Q: The target is a CheY-like chemotaxis protein from Arcicella: MNNIPQTLIVDDEHLNRILLSRSLQSFNISYSETTDGQEAIAWIKQSTEKKIIVLLDLNMPVMDGYEFLFYLECNPEEFSDKQVEIIIVSAASQSSFDELCNLAGITLKTAAYLEKPVSKNRLQEALLLATNNFNSVL

The starting design is an 83-residue minibinder: MTLEEYLKKKLGEEKGKKVLDEALEIREKYKDEFDKFDLIEAMKKLKKEFKKIQKKYGIEDDEAAKAVEIAFYVLFKEALKEK

Predicted complex (target, then binder):
Amino acid sequence: MNNIPQTLIVDDEHLNRILLSRSLQSFNISYSETTDGQEAIAWIKQSTEKKIIVLLDLNMPVMDGYEFLFYLECNPEEFSDKQVEIIIVSAASQSSFDELCNLAGITLKTAAYLEKPVSKNRLQEALLLATNNFNSVL
Amino acid sequence: MTLEEYLKKKLGEEKGKKVLDEALEIREKYKDEFDKFDLIEAMKKLKKEFKKIQKKYGIEDDEAAKAVEIAFYVLFKEALKEK
């Protein structure tokens, strides 16, 4: 894996975070964990990292993944000092996700959509896609 | 697809219309209030409101509950973005 940026796991279920973190460890990727969208927002705002990949679950308490995306959509200036690439990791279908984003007017592009259960290979491919998005600007 | 059509699809004709009407009333009630809150606090207030609607109409199905949530974000997006 070429220089994959700091990755943030955002998922409320302990087992899901273990599965993702084990894969990231095997890839030698630096990561942190949060349990909801509000923690994720706080983590991103406090981070010194300029490039962050977010593994985002959709169903979470406090602030779910749609609320997190909506927050980013409404507050682009708050994150203007960072490049945030989002990979959705969810049991929900991509078509259902796309429908809801369209209705809510969420125009943020995600780097990939991974339906659970997530294989290690699919996660690796998604991380590479997200990393390439950082390199394609300029 | 309009928000009304979406809500009726997910909740049924009668319940979908009632939920939409209540969400619109809540938007009118709050139309000048959200300028006073940061986005996190405003979203927390919206969450309390759409959770009340879900409970009032006995909405426990995940897809139906999400439809109520999305309806609120659709209706409040302009107020939340702030000029």

Where do they meet?

A: The site is mostly helical, with the target's aromatic Y66, F70 and Y71 and its L100 and L103 alongside acidic D64, E67 and E73. The binder covers it mainly with helices 3 and 4, while helix 1 contributes Y6. All structures and binding effects here are a prediction model's presumably sensible guesses, not measurements.

Q: With the starting design as the baseline, what does K47W+K77T+L80Y do?

A: It is predicted to be very harmful, leaving the binder without a reliable placement. In the baseline, binder K47 and K77 form salt bridges with target E67 and E73, and binder L80 rests on target F70. Losing both charges may be the cause, but the replacements cannot be judged separately.

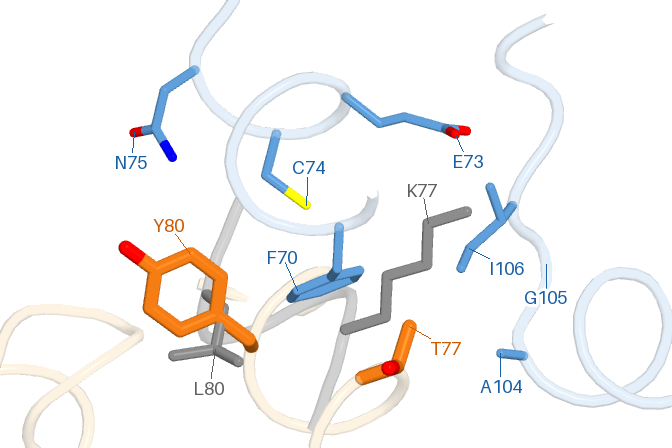
K77T and L80Y, with old side chains gray and new ones orange, near target residues in blue, including F70, E73 and C74. Each close-up shows one of several predicted models, with close polar atoms joined by dashes; the discussion ignores those that don't recur across predictions.

Q: What about M43Q alone?

A: That replacement is predicted to be severely harmful. Binder M43, on helix 3, lies against target E67, F70 and Y71, and with glutamine no convincing complex emerges. The side chains are similar in length, so a polar amide probably suits this aromatic surface poorly.

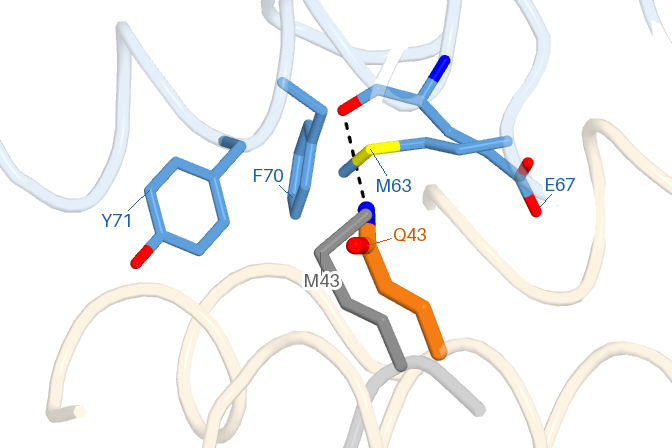
M43Q beside target M63, E67, F70 and Y71.

Q: How does K10N+I40K fare?

A: The pair comes out as very harmful in the prediction, with no dependable binding arrangement. Binder K10 has no lasting target contact in the baseline, whereas I40 touches target Y71. A charge at that nonpolar contact is the likelier culprit.

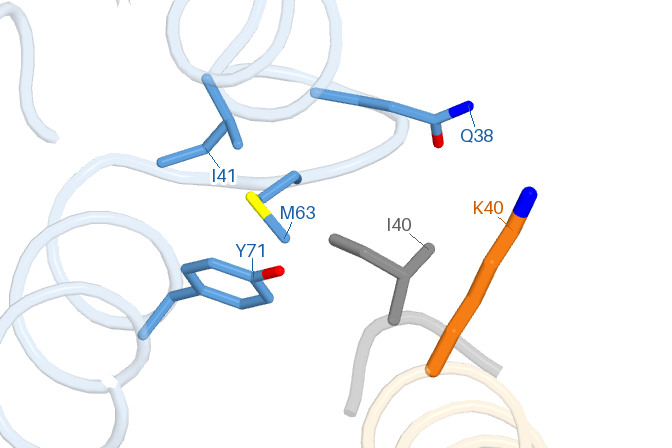
I40K near target Q38, I41, M63 and Y71.

Q: And L80E?

A: It is predicted to be strongly harmful. The leucine, late in binder helix 4, covers part of target F70, and with glutamate the binder's position becomes uncertain. A carboxylate is presumably a poor substitute for hydrocarbon against that ring.

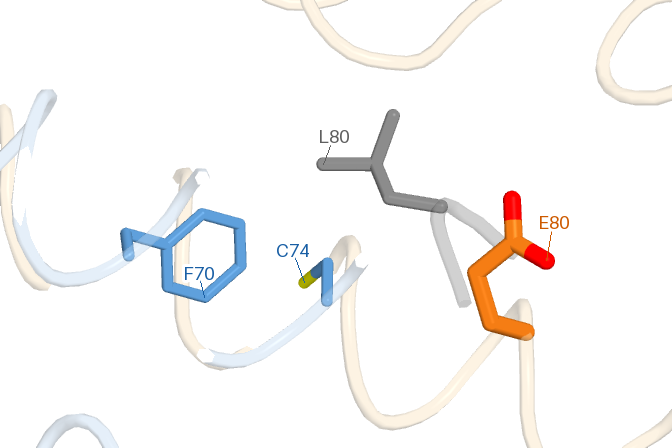
L80E laid onto the earlier design's pose, with target F70 and C74.

Q: What happens with I70R+K77Y+L80A?

A: The predicted effect is very harmful, and no trustworthy pose remains. Binder I70 ordinarily meets target L100, so arginine brings charge to a hydrophobic spot. The design also removes the lysine paired with target E73 and shortens the leucine on target F70. Any of these could matter.

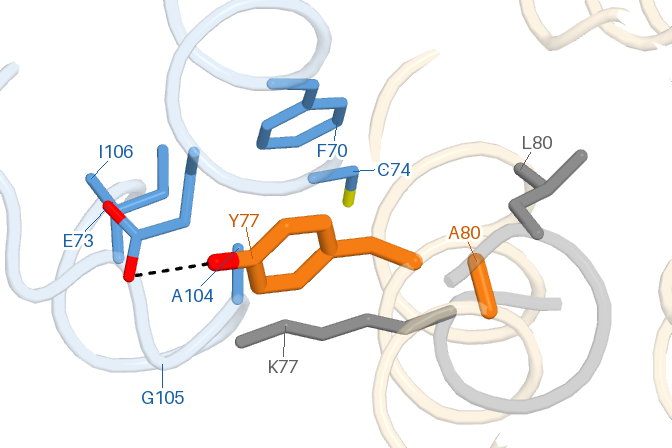
K77Y and L80A near target F70, E73, C74 and G105.

Q: What comes of L39F+K66G+K81H?

A: This design is predicted to be harmful. Binder F39 keeps target Y71 and trades N75 for F70 and C74, while binder H81 still touches target C74. Glycine gives up binder K66's salt bridge to target D64 and its contacts with Y66 and L100, and may loosen helix 4. Those losses plausibly outweigh gains such as a salt bridge from binder K10 to target E99.

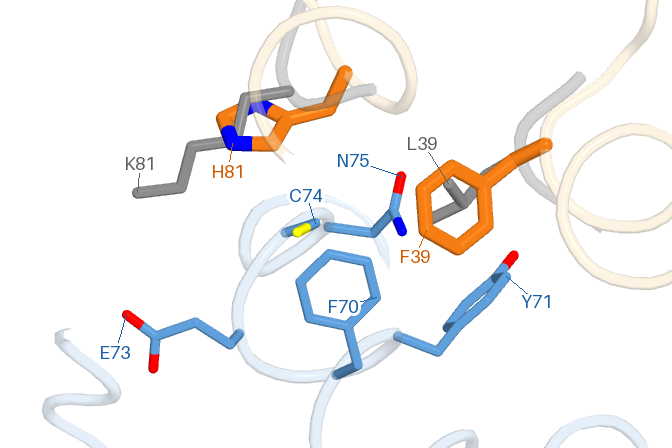
L39F and K81H with target F70, Y71, C74 and N75.

Q: What does I40M do?

A: It is predicted to be very helpful, and this design becomes the baseline. Where isoleucine on helix 3 reaches only target Y71, methionine also reaches Q38, I41 and M63. Its longer, flexible, nonpolar chain seems to fill space that the branched one cannot. Binder I70 also gains contact with target L103.

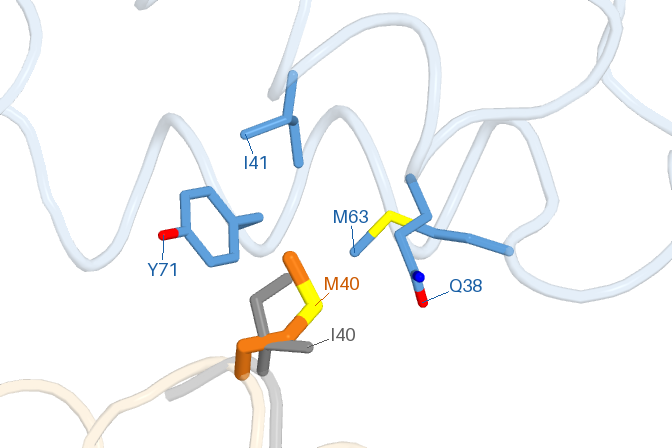
I40M among target Q38, I41, M63 and Y71.

Q: How about Y73A+K77V?

A: Together they are predicted to be highly harmful, and the binder no longer docks convincingly. In the baseline, binder Y73 hydrogen-bonds to target E67 and leans on F70, while binder K77 engages target F70, E73 and the G105 backbone. The shorter side chains probably leave much of that surface uncovered.

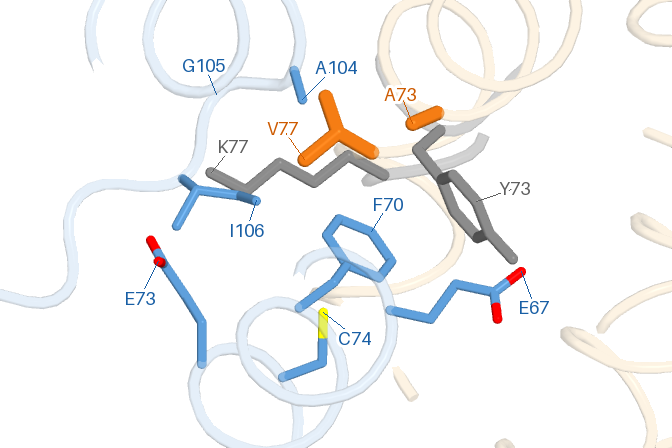
Y73A and K77V near target E67, F70, E73 and G105.

Q: And V74A+F76L?

A: The prediction is that this pair is helpful, so both join I40M in the baseline. Binder V74 presses against target L103, whereas alanine only grazes L103 and A104. Binder L76 meets target F70, which F76 does not steadily do. Binder I70 also gains target Y66, and binder K77 and L80 take over target C74 from binder K81. Smaller side chains may let helix 4 settle better, though neither replacement can take the credit alone.

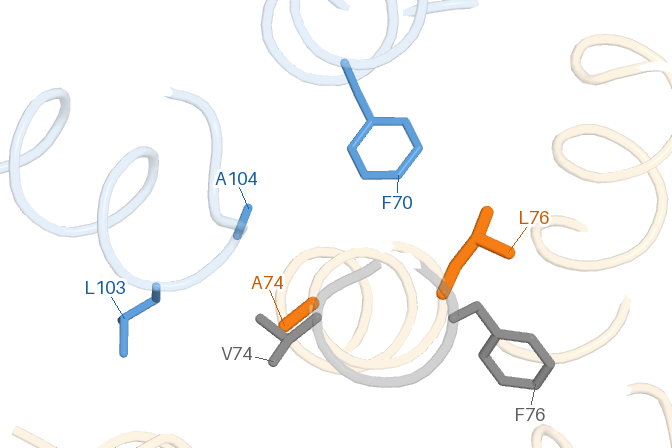
V74A and F76L with target F70, L103 and A104.

Q: What is the effect of M43W+K77I?

A: A very harmful one is predicted. Tryptophan at binder position 43 reaches target M63 but loses Y71. Isoleucine at 77 stays against target F70, yet cannot form the E73 salt bridge or the hydrogen bond to the G105 backbone. The added nonpolar contacts apparently fail to compensate.

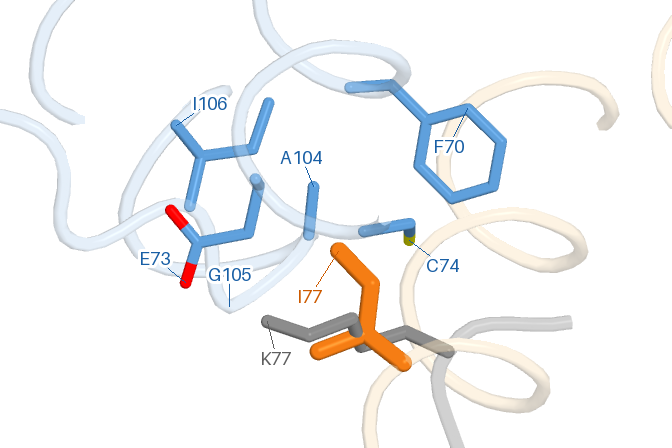
K77I beside target F70, E73, C74 and G105.

Q: Where does Y6P+M43R+I70V lead?

A: To a result predicted to be very harmful. Proline keeps only target L103 of the tyrosine's partners, losing E99 and L100, and may distort helix 1. Binder R43 forms a salt bridge with target E67 but abandons F70 and Y71, and binder V70 falls short of target Y66. New salt bridges, including binder K9 and K10 to target E99, seem a poor exchange for that packing.

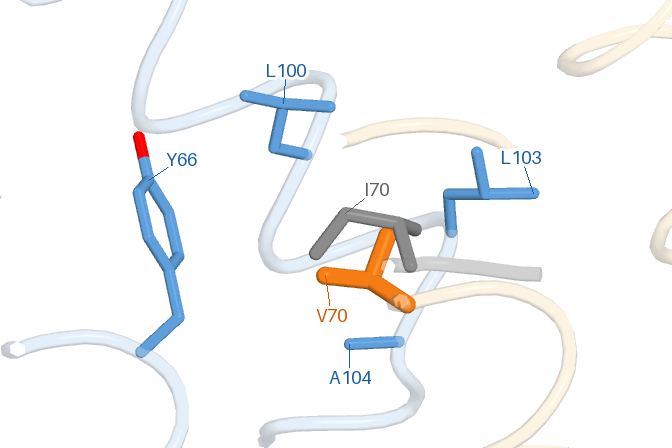
I70V near target Y66, L100, L103 and A104.

Q: What about K17Q?

A: It is predicted to be harmless, making about no difference, and the baseline stays. This position is on binder helix 2, where neither side chain has a steady hold on the target.

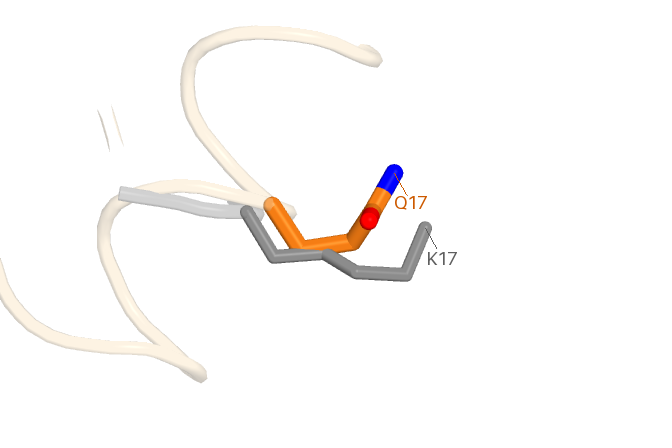
K17Q, with no target residue close enough to be drawn.

Q: How does M40K+E69L turn out?

A: Strongly harmful, according to the prediction. Lysine at binder position 40 keeps target Y71 but loses M63. Leucine at 69 removes a negative charge near target D64 and E67, which looks favorable in principle. Suspicion therefore falls on the lysine, as in the earlier design containing I40K, although neither design isolates it.

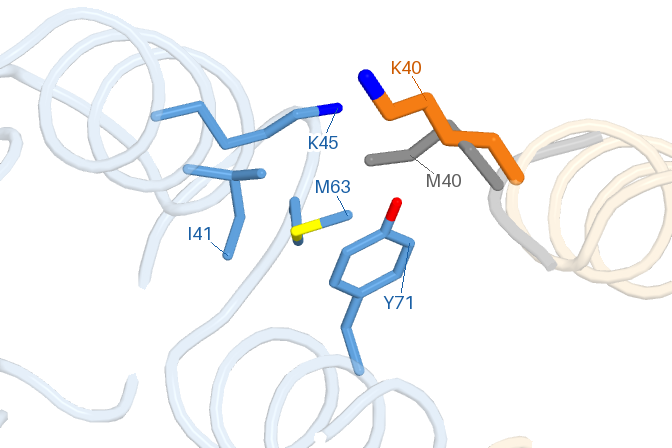
M40K near target I41, K45, M63 and Y71.

Q: And K47R?

A: This replacement is predicted to be harmless but brings no clear gain, so it is not carried forward. From helix 3, arginine makes the same salt bridge to target E67 and hydrogen bond to the V62 backbone as lysine. Either long, positive side chain appears to serve.

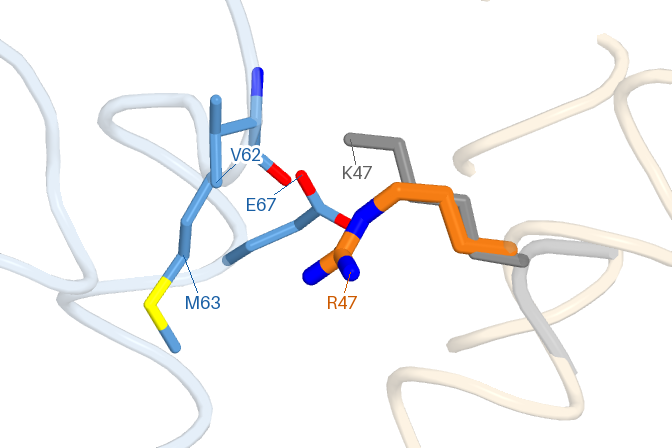
K47R with target V62, M63 and E67.

Q: What does K66R+A74I do?

A: The combination is predicted to be very harmful. Binder R66 keeps the lysine's contacts and adds a hydrogen bond to target N59. Binder I74 now presses on target L103 and A104, but binder I70 loses target L103, and binder K77 and L80 lose target C74. Bulk at 74 may prop helix 4 away from the surface.

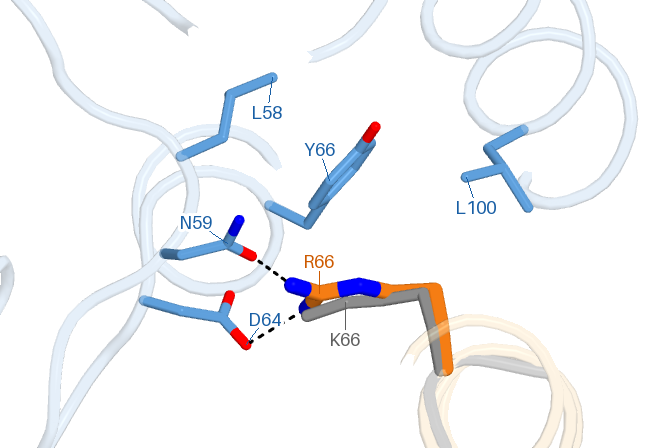
K66R beside target N59, D64, Y66 and L100.

Q: What happens with T2G+L46F+Y73L?

A: This set is predicted to be helpful, and all three enter the baseline. Binder L73 gives up the tyrosine's hydrogen bond to target E67, but still lies against E67 and F70 and adds Y66. Binder K44 gains a hydrogen bond to target Q38. Binder position 2 only brushes target L103 either way, and 46 has no persistent target contact. The leucine's fit is a plausible explanation, but its share is unknown.

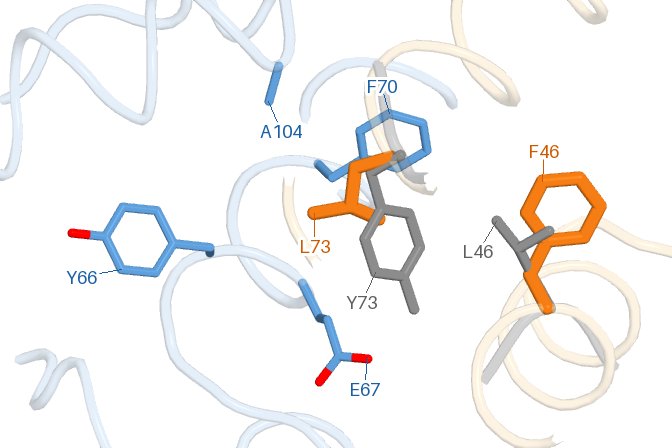
Y73L and L46F with target Y66, E67, F70 and A104.

Q: How does K66R+K83R fare?

A: It is predicted to be harmless, roughly level with the baseline, which is kept. Binder R66 again adds target N59 while retaining D64, Y66 and L100. Terminal R83 makes no steady contact, and binder M40 loses target I41. Since arginine at 66 is tolerated here, A74I is the likelier source of harm in K66R+A74I.

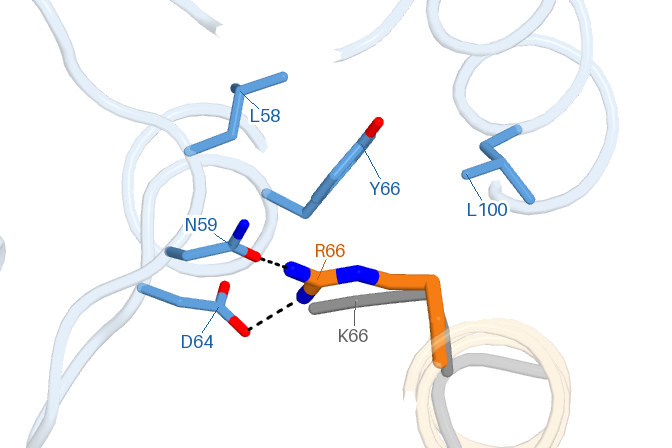
K66R near target L58, N59, D64, Y66 and L100.

Q: What about A65I+I70M+L76F?

A: The predicted result is harmful. Binder position 65 has no steady target contact before or after, and F76 touches target F70 as the leucine does. Binder M70 loses target L103, while binder Y6 slips off target E99 and L100. Poorer packing over the target's leucines may be responsible, though no single replacement can be blamed.

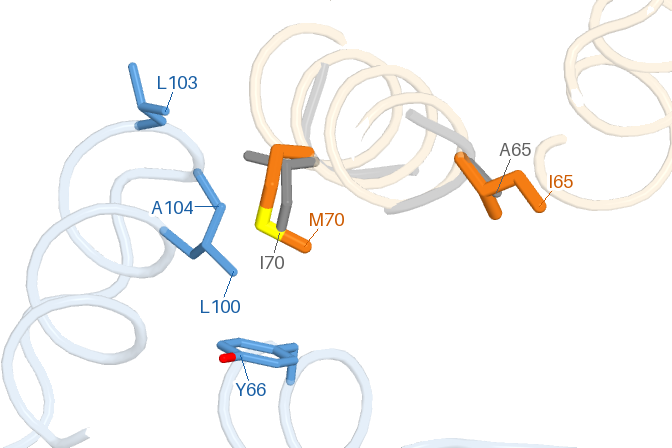
I70M and A65I with target Y66, L100, L103 and A104.

Q: And M43F+A74L+K77R?

A: It is predicted to be severely harmful. Binder F43 keeps the methionine's partners and adds target M63. Binder L74 meets target A104, while binder R77, though still positive, loses the salt bridge to target E73 and the contact with C74. Binder L80 loses target C74 too, again suggesting that bulk at binder position 74 displaces the helix.

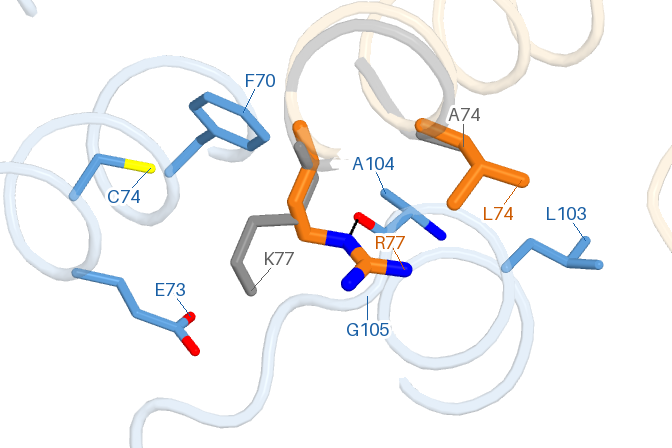
K77R and A74L near target F70, E73, C74, L103 and A104.

Q: Which design is best overall?

A: The one carrying T2G+I40M+L46F+Y73L+V74A+F76L. Together these replacements are predicted to be very helpful relative to the start, and the interface is modelled with confidence. Its sequence is: MGLEEYLKKKLGEEKGKKVLDEALEIREKYKDEFDKFDLMEAMKKFKKEFKKIQKKYGIEDDEAAKAVEIAFLALLKEALKEK

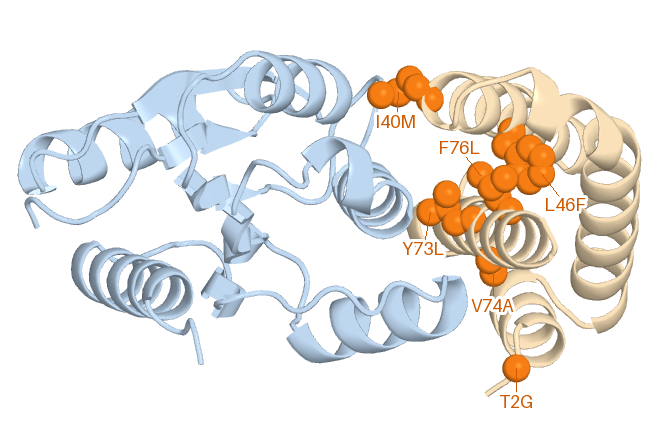
The whole final complex, with the target pale blue, the binder pale orange and side chains that differ from the start as orange spheres.

Q: So what does this target want from a binder?

A: The predictions favor a nonpolar center built from aliphatic side chains. On binder helix 3, M40 reaches target I41, M63 and Y71, M43 covers target F70 and Y71, and L39 adjoins them. On helix 4, leucines at 73, 76 and 80 surround target F70. Binder I70 and Y6 cover target L100 and L103, and a small residue at binder position 74 appears to leave room for a close fit.

Around that center, they favor long, positive side chains: binder K47, K66 and K77 pair with target E67, D64 and E73, respectively. Arginine is tolerated at 47 and 66. Every design replacing K77 is predicted to be very harmful, although each carries other replacements too.

They disfavor polar or charged residues at binder positions 40, 43, 70 and 80, large rings at 43, bulk at 74, and stripping the side chain at 66 or 73. The clearest lessons come from single replacements, which favor methionine over isoleucine at 40, methionine over glutamine at 43 and leucine over glutamate at 80. The other preferences are inferred from combinations and are less certain.